Student: The target is a DUF1433 domain-containing protein from Bacillus.

Target sequence: MKLESDKKERVKDKEQFLVIEAREHMEQYIKEGYKSIEQIDFSSEYDIDPTGGVEVRGYLNNDRDKKFSGIYDPTNKKIGVALVDAKEK

Starting minibinder: ELSLRLNFPFFSKKFVLLAKMIKKMGLKEDESFILKDGGRVDIYPNATDENGKKVLALNVEYRDENGRKRRELYVDDKDEVTIYDLTQ

Modelled complex:
């Protein structure tokens, strides 16, 4: 029981690290690439695809109608996909 | 104004993930994006299937080492993705 619980805890910690990393990269990506970004708020929801990326989502400028979603590639440490309700610089 | 950016090497093998991500955005109108290197993505959030049921439809055009490729993807109300290869 304790060994199984310890494995579960380590997997959860690694997953949380990946999500934090993805959100940090996504925040920088949006700030650097888009106009008029004053605030970025991430949804608590995320999805991790074992083969290909970490999807993070949220909204911009305290406007729940201005959404973004992106997929972070942890292997190459790059945003692989970004769909953002904002004008590109 | 909605914008889409794709890292082509990462994206080209992740169509199911892309389709599901786009559906979660909850787009209300058709959108079209021209990608760097001439690819394109067309999004039809209110398309219908052969039986008249609402689906999200995507047309994705891109290039790889074998030439120009085209895929159509359909996401139903149960989030099941169907992929059609329409490359000539």
């Amino acid at each position: 029981m304790k060994l199984e619980s310890d494995k579960k805890e380590r997997v959860k910690d690694k997953e949380q690290f990946l999500v934090i990393e993805a959100r940090e990269h996504m925040e920088q990506y949006i700030k650097e690439g888009y106009k008029s970004i004053e605030q970025i708020d991430f949804s608590s929801e995320y999805d991790i695809d074992p083969t290909g990326g970490v999807e993070v989502r949220g909204y911009l400028n305290n406007d729940r109608d201005k959404k973004f979603s992106g997929i972070y590639d942890p292997t190459n440490k790059k945003i692989g996909v970004a769909l953002v309700d904002a004008k590109e610089k | 104004e909605l914008s889409l950016r794709l890292n082509f090497p990462f994206f080209s093998k992740k169509f199911v993930l892309l389709a599901k991500m786009i559906k979660k955005m909850g787009l209300k109108e058709d959108e079209s994006f021209i990608l760097k290197d001439g690819g394109r993505v067309d999004i039809y959030p209110n398309a219908t299937d052969e039986n008249g049921k609402k689906v999200l439809a995507l047309n994705v055009e891109y290039r790889d080492e074998n030439g120009r490729k085209r895929r159509e993807l359909y996401v139903d109300d149960k989030d099941e993705v169907t992929i059609y290869d329409l490359t000539q």

All structures and binding outcomes here are computed, not measured.

The first trial changes the binder's L to F at position 4, L to K at 6, F to L at 10 and M to A at 25. What happens?

Tutor: On the target, L4 touches L83, L6 touches V81, F10 covers I71, D73, G80 and V81, and M25 meets K67, F68, S69 and L83. Predicted affinity decreases sharply, and no reliable complex emerges. Four hydrophobic contacts change together, so none can be singled out.

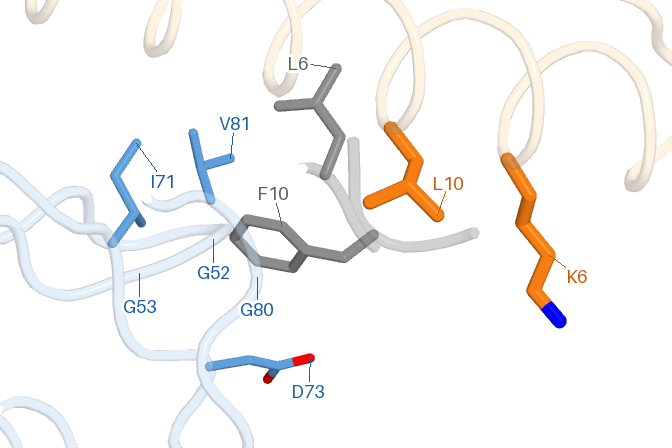
F to L at 10 and L to K at 6, overlaid on the earlier pose near I71, G80 and V81, with old side chains gray, new ones orange and target residues blue. Here and below, any dashes link polar atoms that lie close in one sampled model; the text goes by what most predictions agree on, which may be fewer bonds.

Student: What about L to K at position 4 with M to L at 25?

Tutor: Both original residues touch the target's L83, and M25 also reaches K67, F68 and S69. This variant is predicted to bind much worse. The pose shifts, both new residues touch only L83, and binder positions 1 and 2 lose their contacts. A charge beside L83 and a shorter reach from 25 may both contribute.

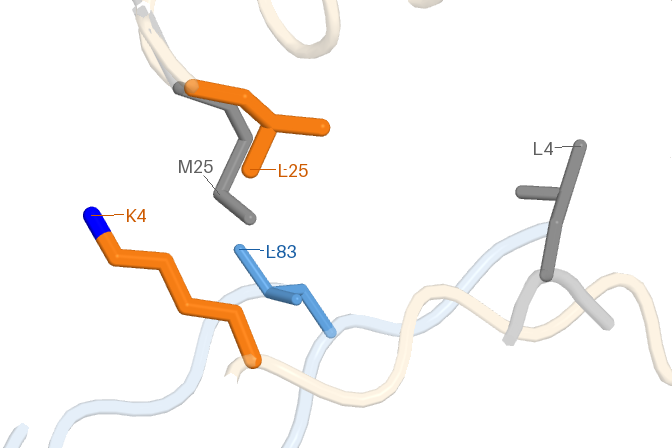
M to L at 25 and L to K at 4 beside target L83, with the old binder overlaid on the new pose.

Student: And L to F at position 4 with L to Q at 18?

Tutor: L4, in the binder's first strand, rests on target L83, while L18, in its second helix, grazes target V81. The predicted effect is strongly negative, with no dependable pose. Either the bulkier ring or the polar glutamine could be responsible.

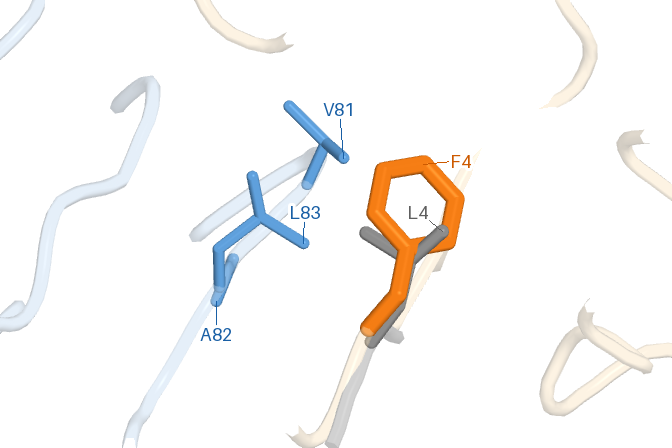
L to F at 4, near target V81, A82 and L83.

Student: Suppose the only change is L to S at position 18.

Tutor: That leucine only brushes the target's V81. The design is predicted to bind far more weakly, and its placement becomes uncertain. So light a contact doesn't explain this; perhaps leucine supports the binder's own fold.

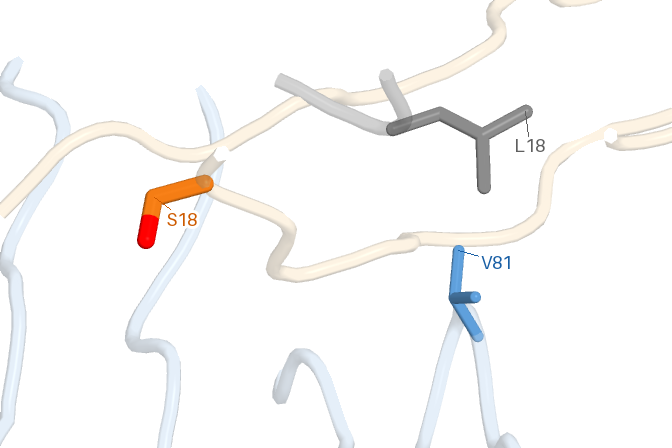
L to S at 18, overlaid on the earlier pose near target V81.

Student: How about N to R at position 7 and F to Q at 10?

Tutor: N7 makes a backbone hydrogen bond with target G80, and F10, in the first helix, covers target I71, D73, G80 and V81. Together the changes are expected to hurt badly. R7 keeps the backbone bond, but Q10 only skims the target's N76, K78, I79 and G80. Losing the aromatic cover is a plausible cause, though it isn't isolated.

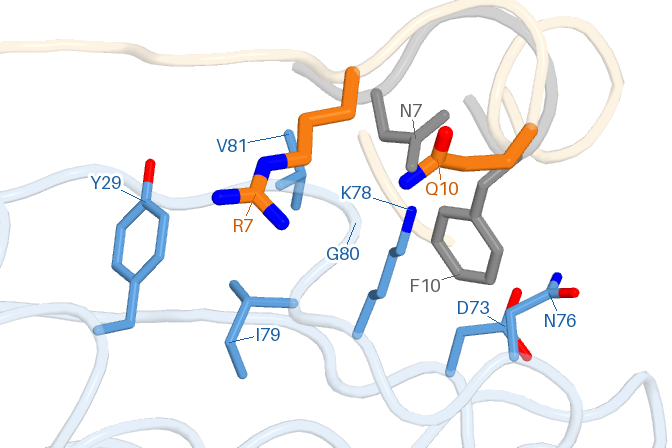
F to Q at 10 and N to R at 7, near target D73, N76, K78, I79, G80 and V81.

Student: What does L to W at position 4 do alone?

Tutor: It replaces the leucine lying against target L83. Predicted affinity decreases steeply, and no trustworthy pose remains. Tryptophan is hydrophobic too, so the likely problem is its size or shape.

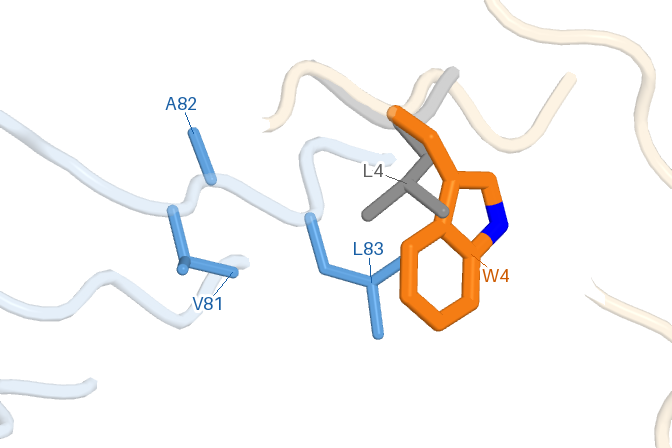
L to W at 4, near target V81, A82 and L83.

Student: Next come E to K at position 1, S to F at 3, K to Q at 14 and I to Q at 22.

Tutor: E1 bonds to the backbone of target A86. S3 hydrogen-bonds to target V84 and A86 and touches E88. K14 grazes target T51 and G52, and I22 grazes L83. The variant is predicted to bind far worse, without a settled pose. Phenylalanine lacks serine's hydrogen-bonding hydroxyl, but any of these changes might matter.

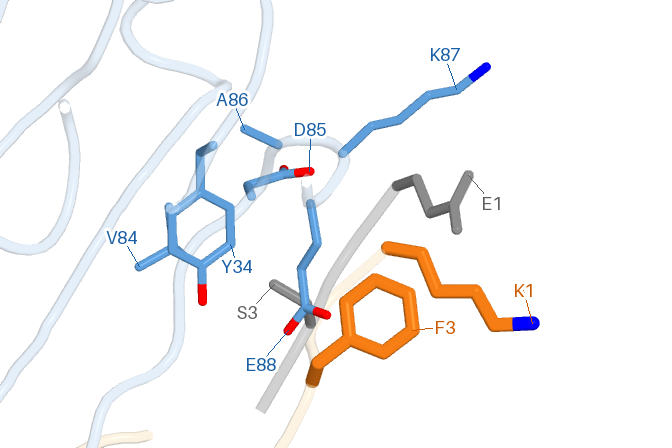
S to F at 3 and E to K at 1, near target Y34 and V84 through E88.

Student: And L to V at position 4?

Tutor: Again the leucine's partner is target L83. The predicted effect is large and negative. V4 still touches L83, while binder M25 loses target S69 and binder L2 gains V84. These small shifts hardly explain the loss, but with both tryptophan and valine faring poorly, leucine's particular shape seems important.

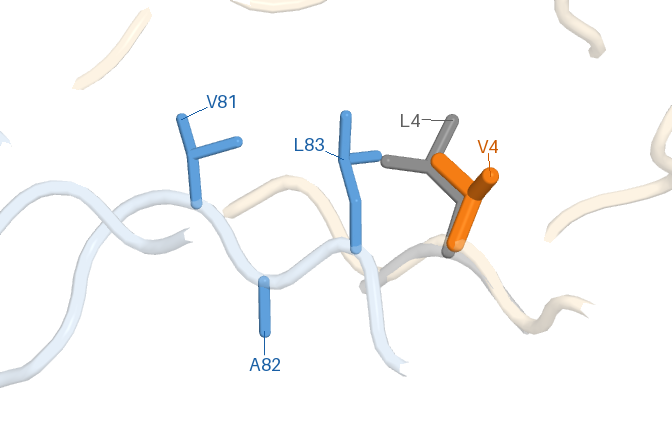
L to V at 4, near target V81, A82 and L83.

Student: What about L to A at position 2 with K to I at 14?

Tutor: Both sit in loops, L2 against target L83 and D85, and K14 just reaching T51 and G52. Predicted affinity decreases. A2 keeps only D85, and I14 settles against target G80 and V81, while binder F10 loses target I71. New hydrogen bonds form elsewhere, but apparently don't offset the lost packing.

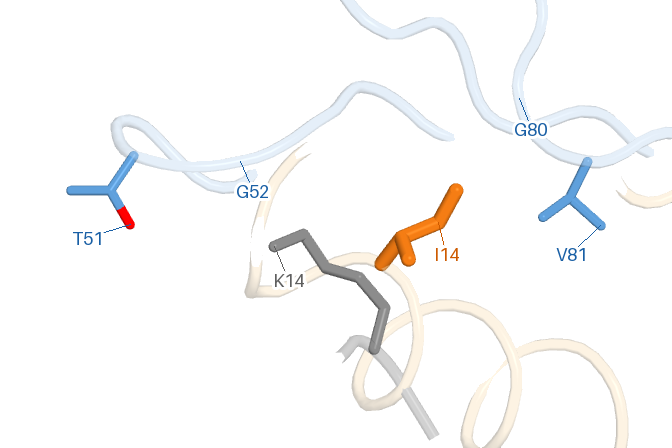
K to I at 14, near target T51, G52, G80 and V81.

Student: What happens with L to V at position 6?

Tutor: L6 sits in the first strand, against target V81. The design is predicted to bind more tightly and becomes the running best. V6 only brushes G80 and V81, but binder F11 now contacts target I71, G80 and V81. Valine suits strands, and its smaller size may let that ring approach.

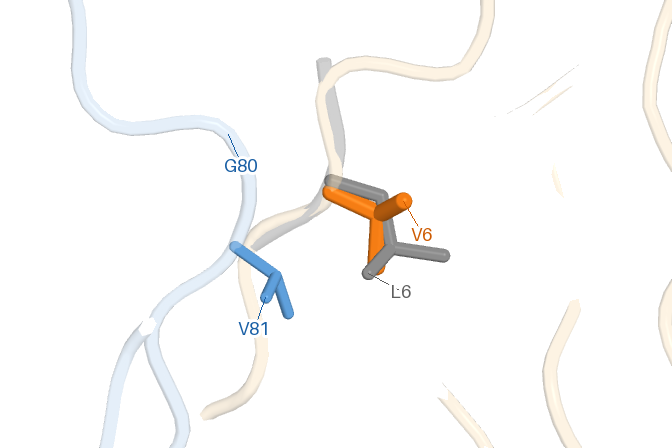
L to V at 6, near target G80 and V81.

Student: From there, what about F to P at position 10 and L to Y at 18?

Tutor: In the running best, F10 touches target I71, D73 and G80, and L18 rests on V81. The pair is expected to hurt greatly. P10 has no lasting target contact, Y18 reaches I71 and V81, and binder F11 loses V81. Proline removes the ring and may distort the helix, though tyrosine could share the blame.

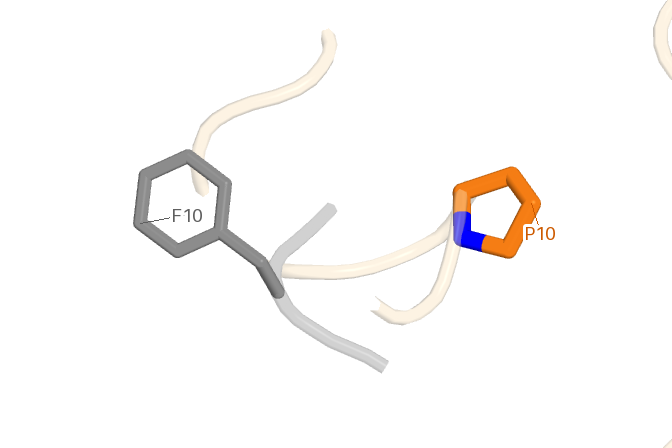
F to P at 10, with the old binder overlaid on the new pose and no target residue close enough to draw.

Student: And M to K at position 21 with K to F at 24?

Tutor: M21 lies across target E55, S69, G70, I71 and V81. K24 forms salt bridges with target D47 and E55, though it sits near the positive R57. Predicted binding is much weaker, with no credible pose. The changes probably put a charge on a partly nonpolar patch while removing one that had acidic partners.

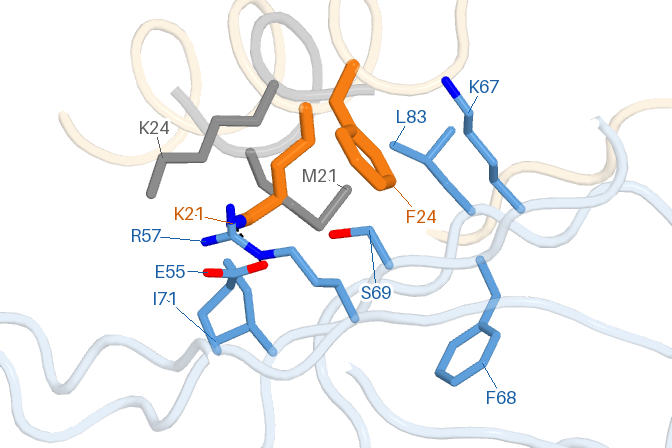
M to K at 21 and K to F at 24, near target E55, R57, S69 and I71.

Student: How do L to Y at position 2 and L to H at 4 fare?

Tutor: Both leucines touch target L83, and L2 also meets D85. Predicted affinity decreases greatly, and the binder finds no convincing placement. Larger, more polar rings may fit poorly around L83, in line with the other changes at 4.

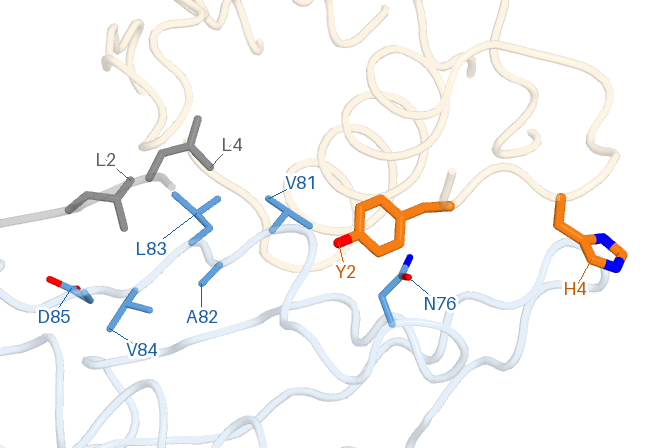
L to Y at 2 and L to H at 4, overlaid on the earlier pose near target L83, V84 and D85.

Student: What about N to D at position 7 with M to K at 21?

Tutor: N7 pairs with target G80, and M21 spans the patch from E55 to V81. This design is predicted to bind much worse. D7 gains a salt bridge with target K78, and K21 forms others with D47 and E55. However, K21 loses S69, G70 and V81, and binder M25 loses K67 and F68. The new charge pairs seem a poor trade for that packing.

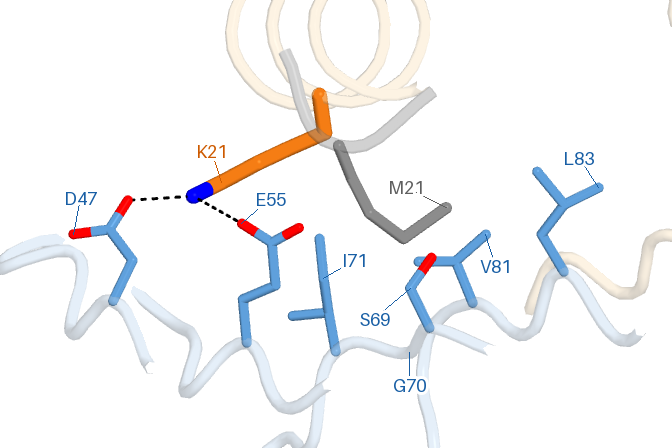
M to K at 21, near target D47, E55, S69, G70, I71 and V81.

Student: And R to K at position 5 with K to N at 14?

Tutor: R5 lies against target Y29, Y34 and E88, with a salt bridge to E88 and a backbone bond to A82. K14 touches target T51. The predicted effect is positive, making this the running best. K5 loses the salt bridge but bonds to target G33's backbone, and N14 only grazes T51. Binder F10 regains target V81 and binder F33 meets L83, while F11 loses I71 and G80. These mixed shifts don't reveal which change helps.

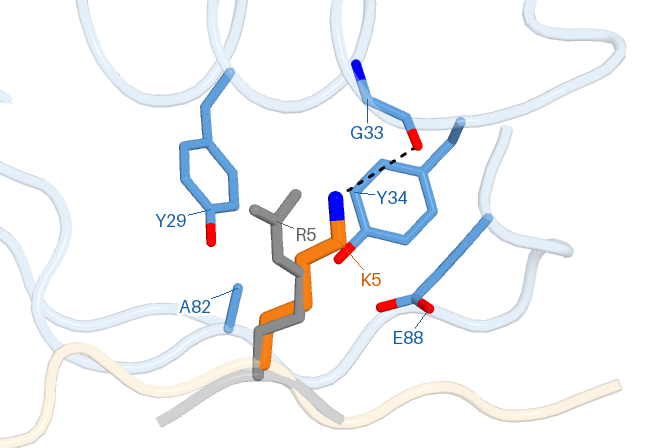
R to K at 5, near target Y29, G33, Y34, A82 and E88.

Student: Now take S to L at position 3, V to Y at 6, F to Y at 10 and L to Y at 17.

Tutor: S3 hydrogen-bonds to target V84 and E88, V6 skims G80 and V81, F10 covers I71, D73, G80 and V81, and L17 touches D49. The variant is predicted to bind far more weakly, and its pose is unreliable. Every side chain grows, so crowding is plausible.

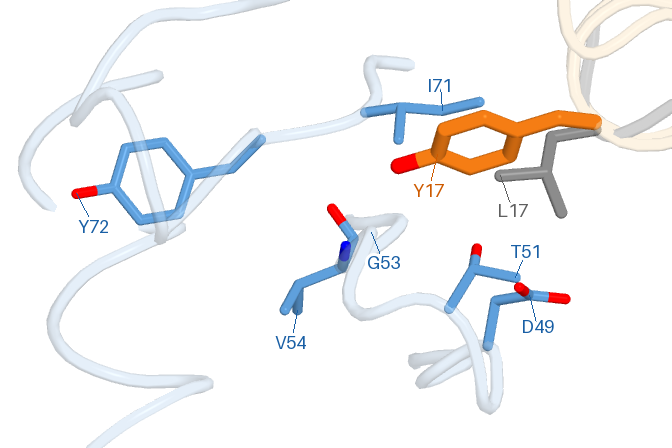
L to Y at 17, overlaid on the earlier pose near target D49, T51 and I71.

Student: What about E to Q at position 1, K to R at 5, S to A at 12 and E to K at 29?

Tutor: E1 makes backbone bonds to target D85 and A86 and touches K87. K5 lies against target Y29, Y34 and E88, bonding to G33 and A82. Binder S12 and E29 have no persistent target contact. Predicted affinity increases, and this becomes the running best. Q1 keeps the same contacts, while R5 gives up G33, restores the E88 salt bridge and hydrogen-bonds to Y29. Arginine may help, or less negative charge may suit the nearby acidic residues, but neither is isolated.

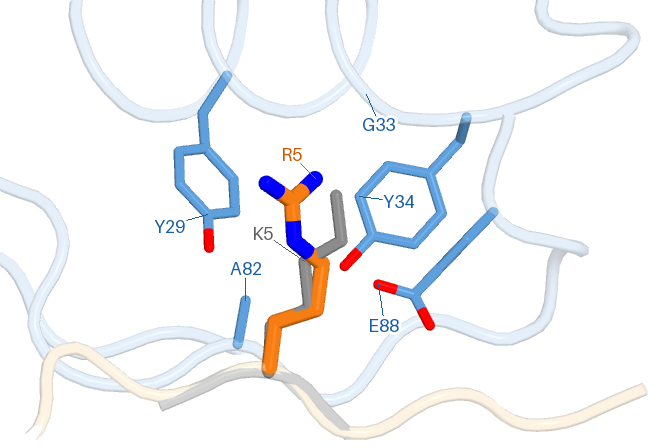
K to R at 5, near target Y29, G33, Y34, A82 and E88.

Student: And N to L at position 7 with M to R at 25?

Tutor: N7 pairs with target G80, and M25 rests on K67, F68, S69 and L83. The design is predicted to bind worse. L7 keeps the backbone bond and adds target K78. R25 gains a salt bridge to D85 and hydrogen bonds to the K67 and L83 backbones, but loses F68. Binder Q1 loses D85 and K87, so arginine may be competing with the binder's own tip.

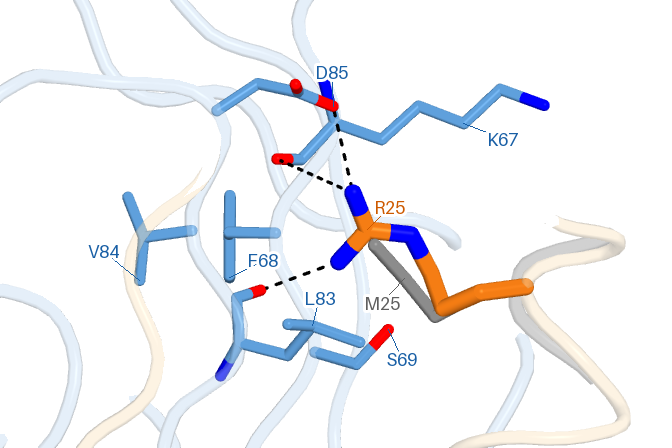
M to R at 25, near target K67, F68, S69, L83 and D85.

Student: Which design is best overall?

Tutor: The one carrying E to Q at position 1, L to V at 6, S to A at 12, K to N at 14 and E to K at 29, with R restored at 5. It is predicted to bind far better than the start, with a confidently modelled interface.

Final sequence: QLSLRVNFPFFAKNFVLLAKMIKKMGLKKDESFILKDGGRVDIYPNATDENGKKVLALNVEYRDENGRKRRELYVDDKDEVTIYDLTQ

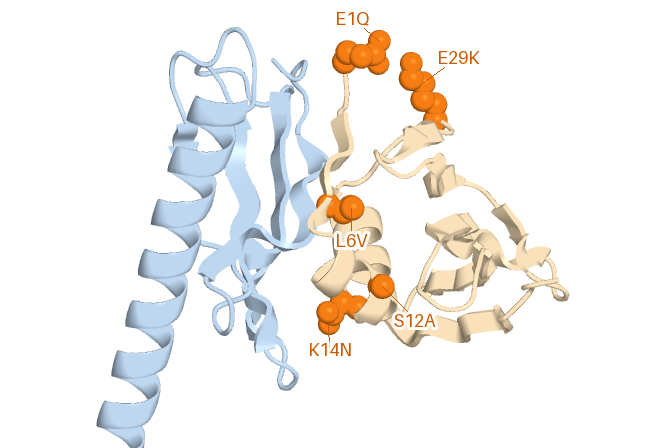
The final complex, with the target pale blue, the binder pale orange and side chains that differ from the start as orange spheres.

Student: So what does this target want from a binder?

Tutor: The predictions favor an extended segment whose positions 1, 3, 5 and 7 make backbone bonds along target G80 to A86. They favor small, polar serine at 3, leucine at 4 against target L83, a long positive side chain at 5 beside Y29, Y34 and E88, and compact valine at 6. Leucine at 18 matters despite its light contact.

Though tested only in combinations, the predictions also support keeping L2 by target L83, F10 over I71 and G80, flexible methionines at 21 and 25 across the target's strands, and K24 near D47 and E55. They argue against replacing L4 with anything tried here, shrinking 18 to serine, and trading hydrophobic packing for extra salt bridges.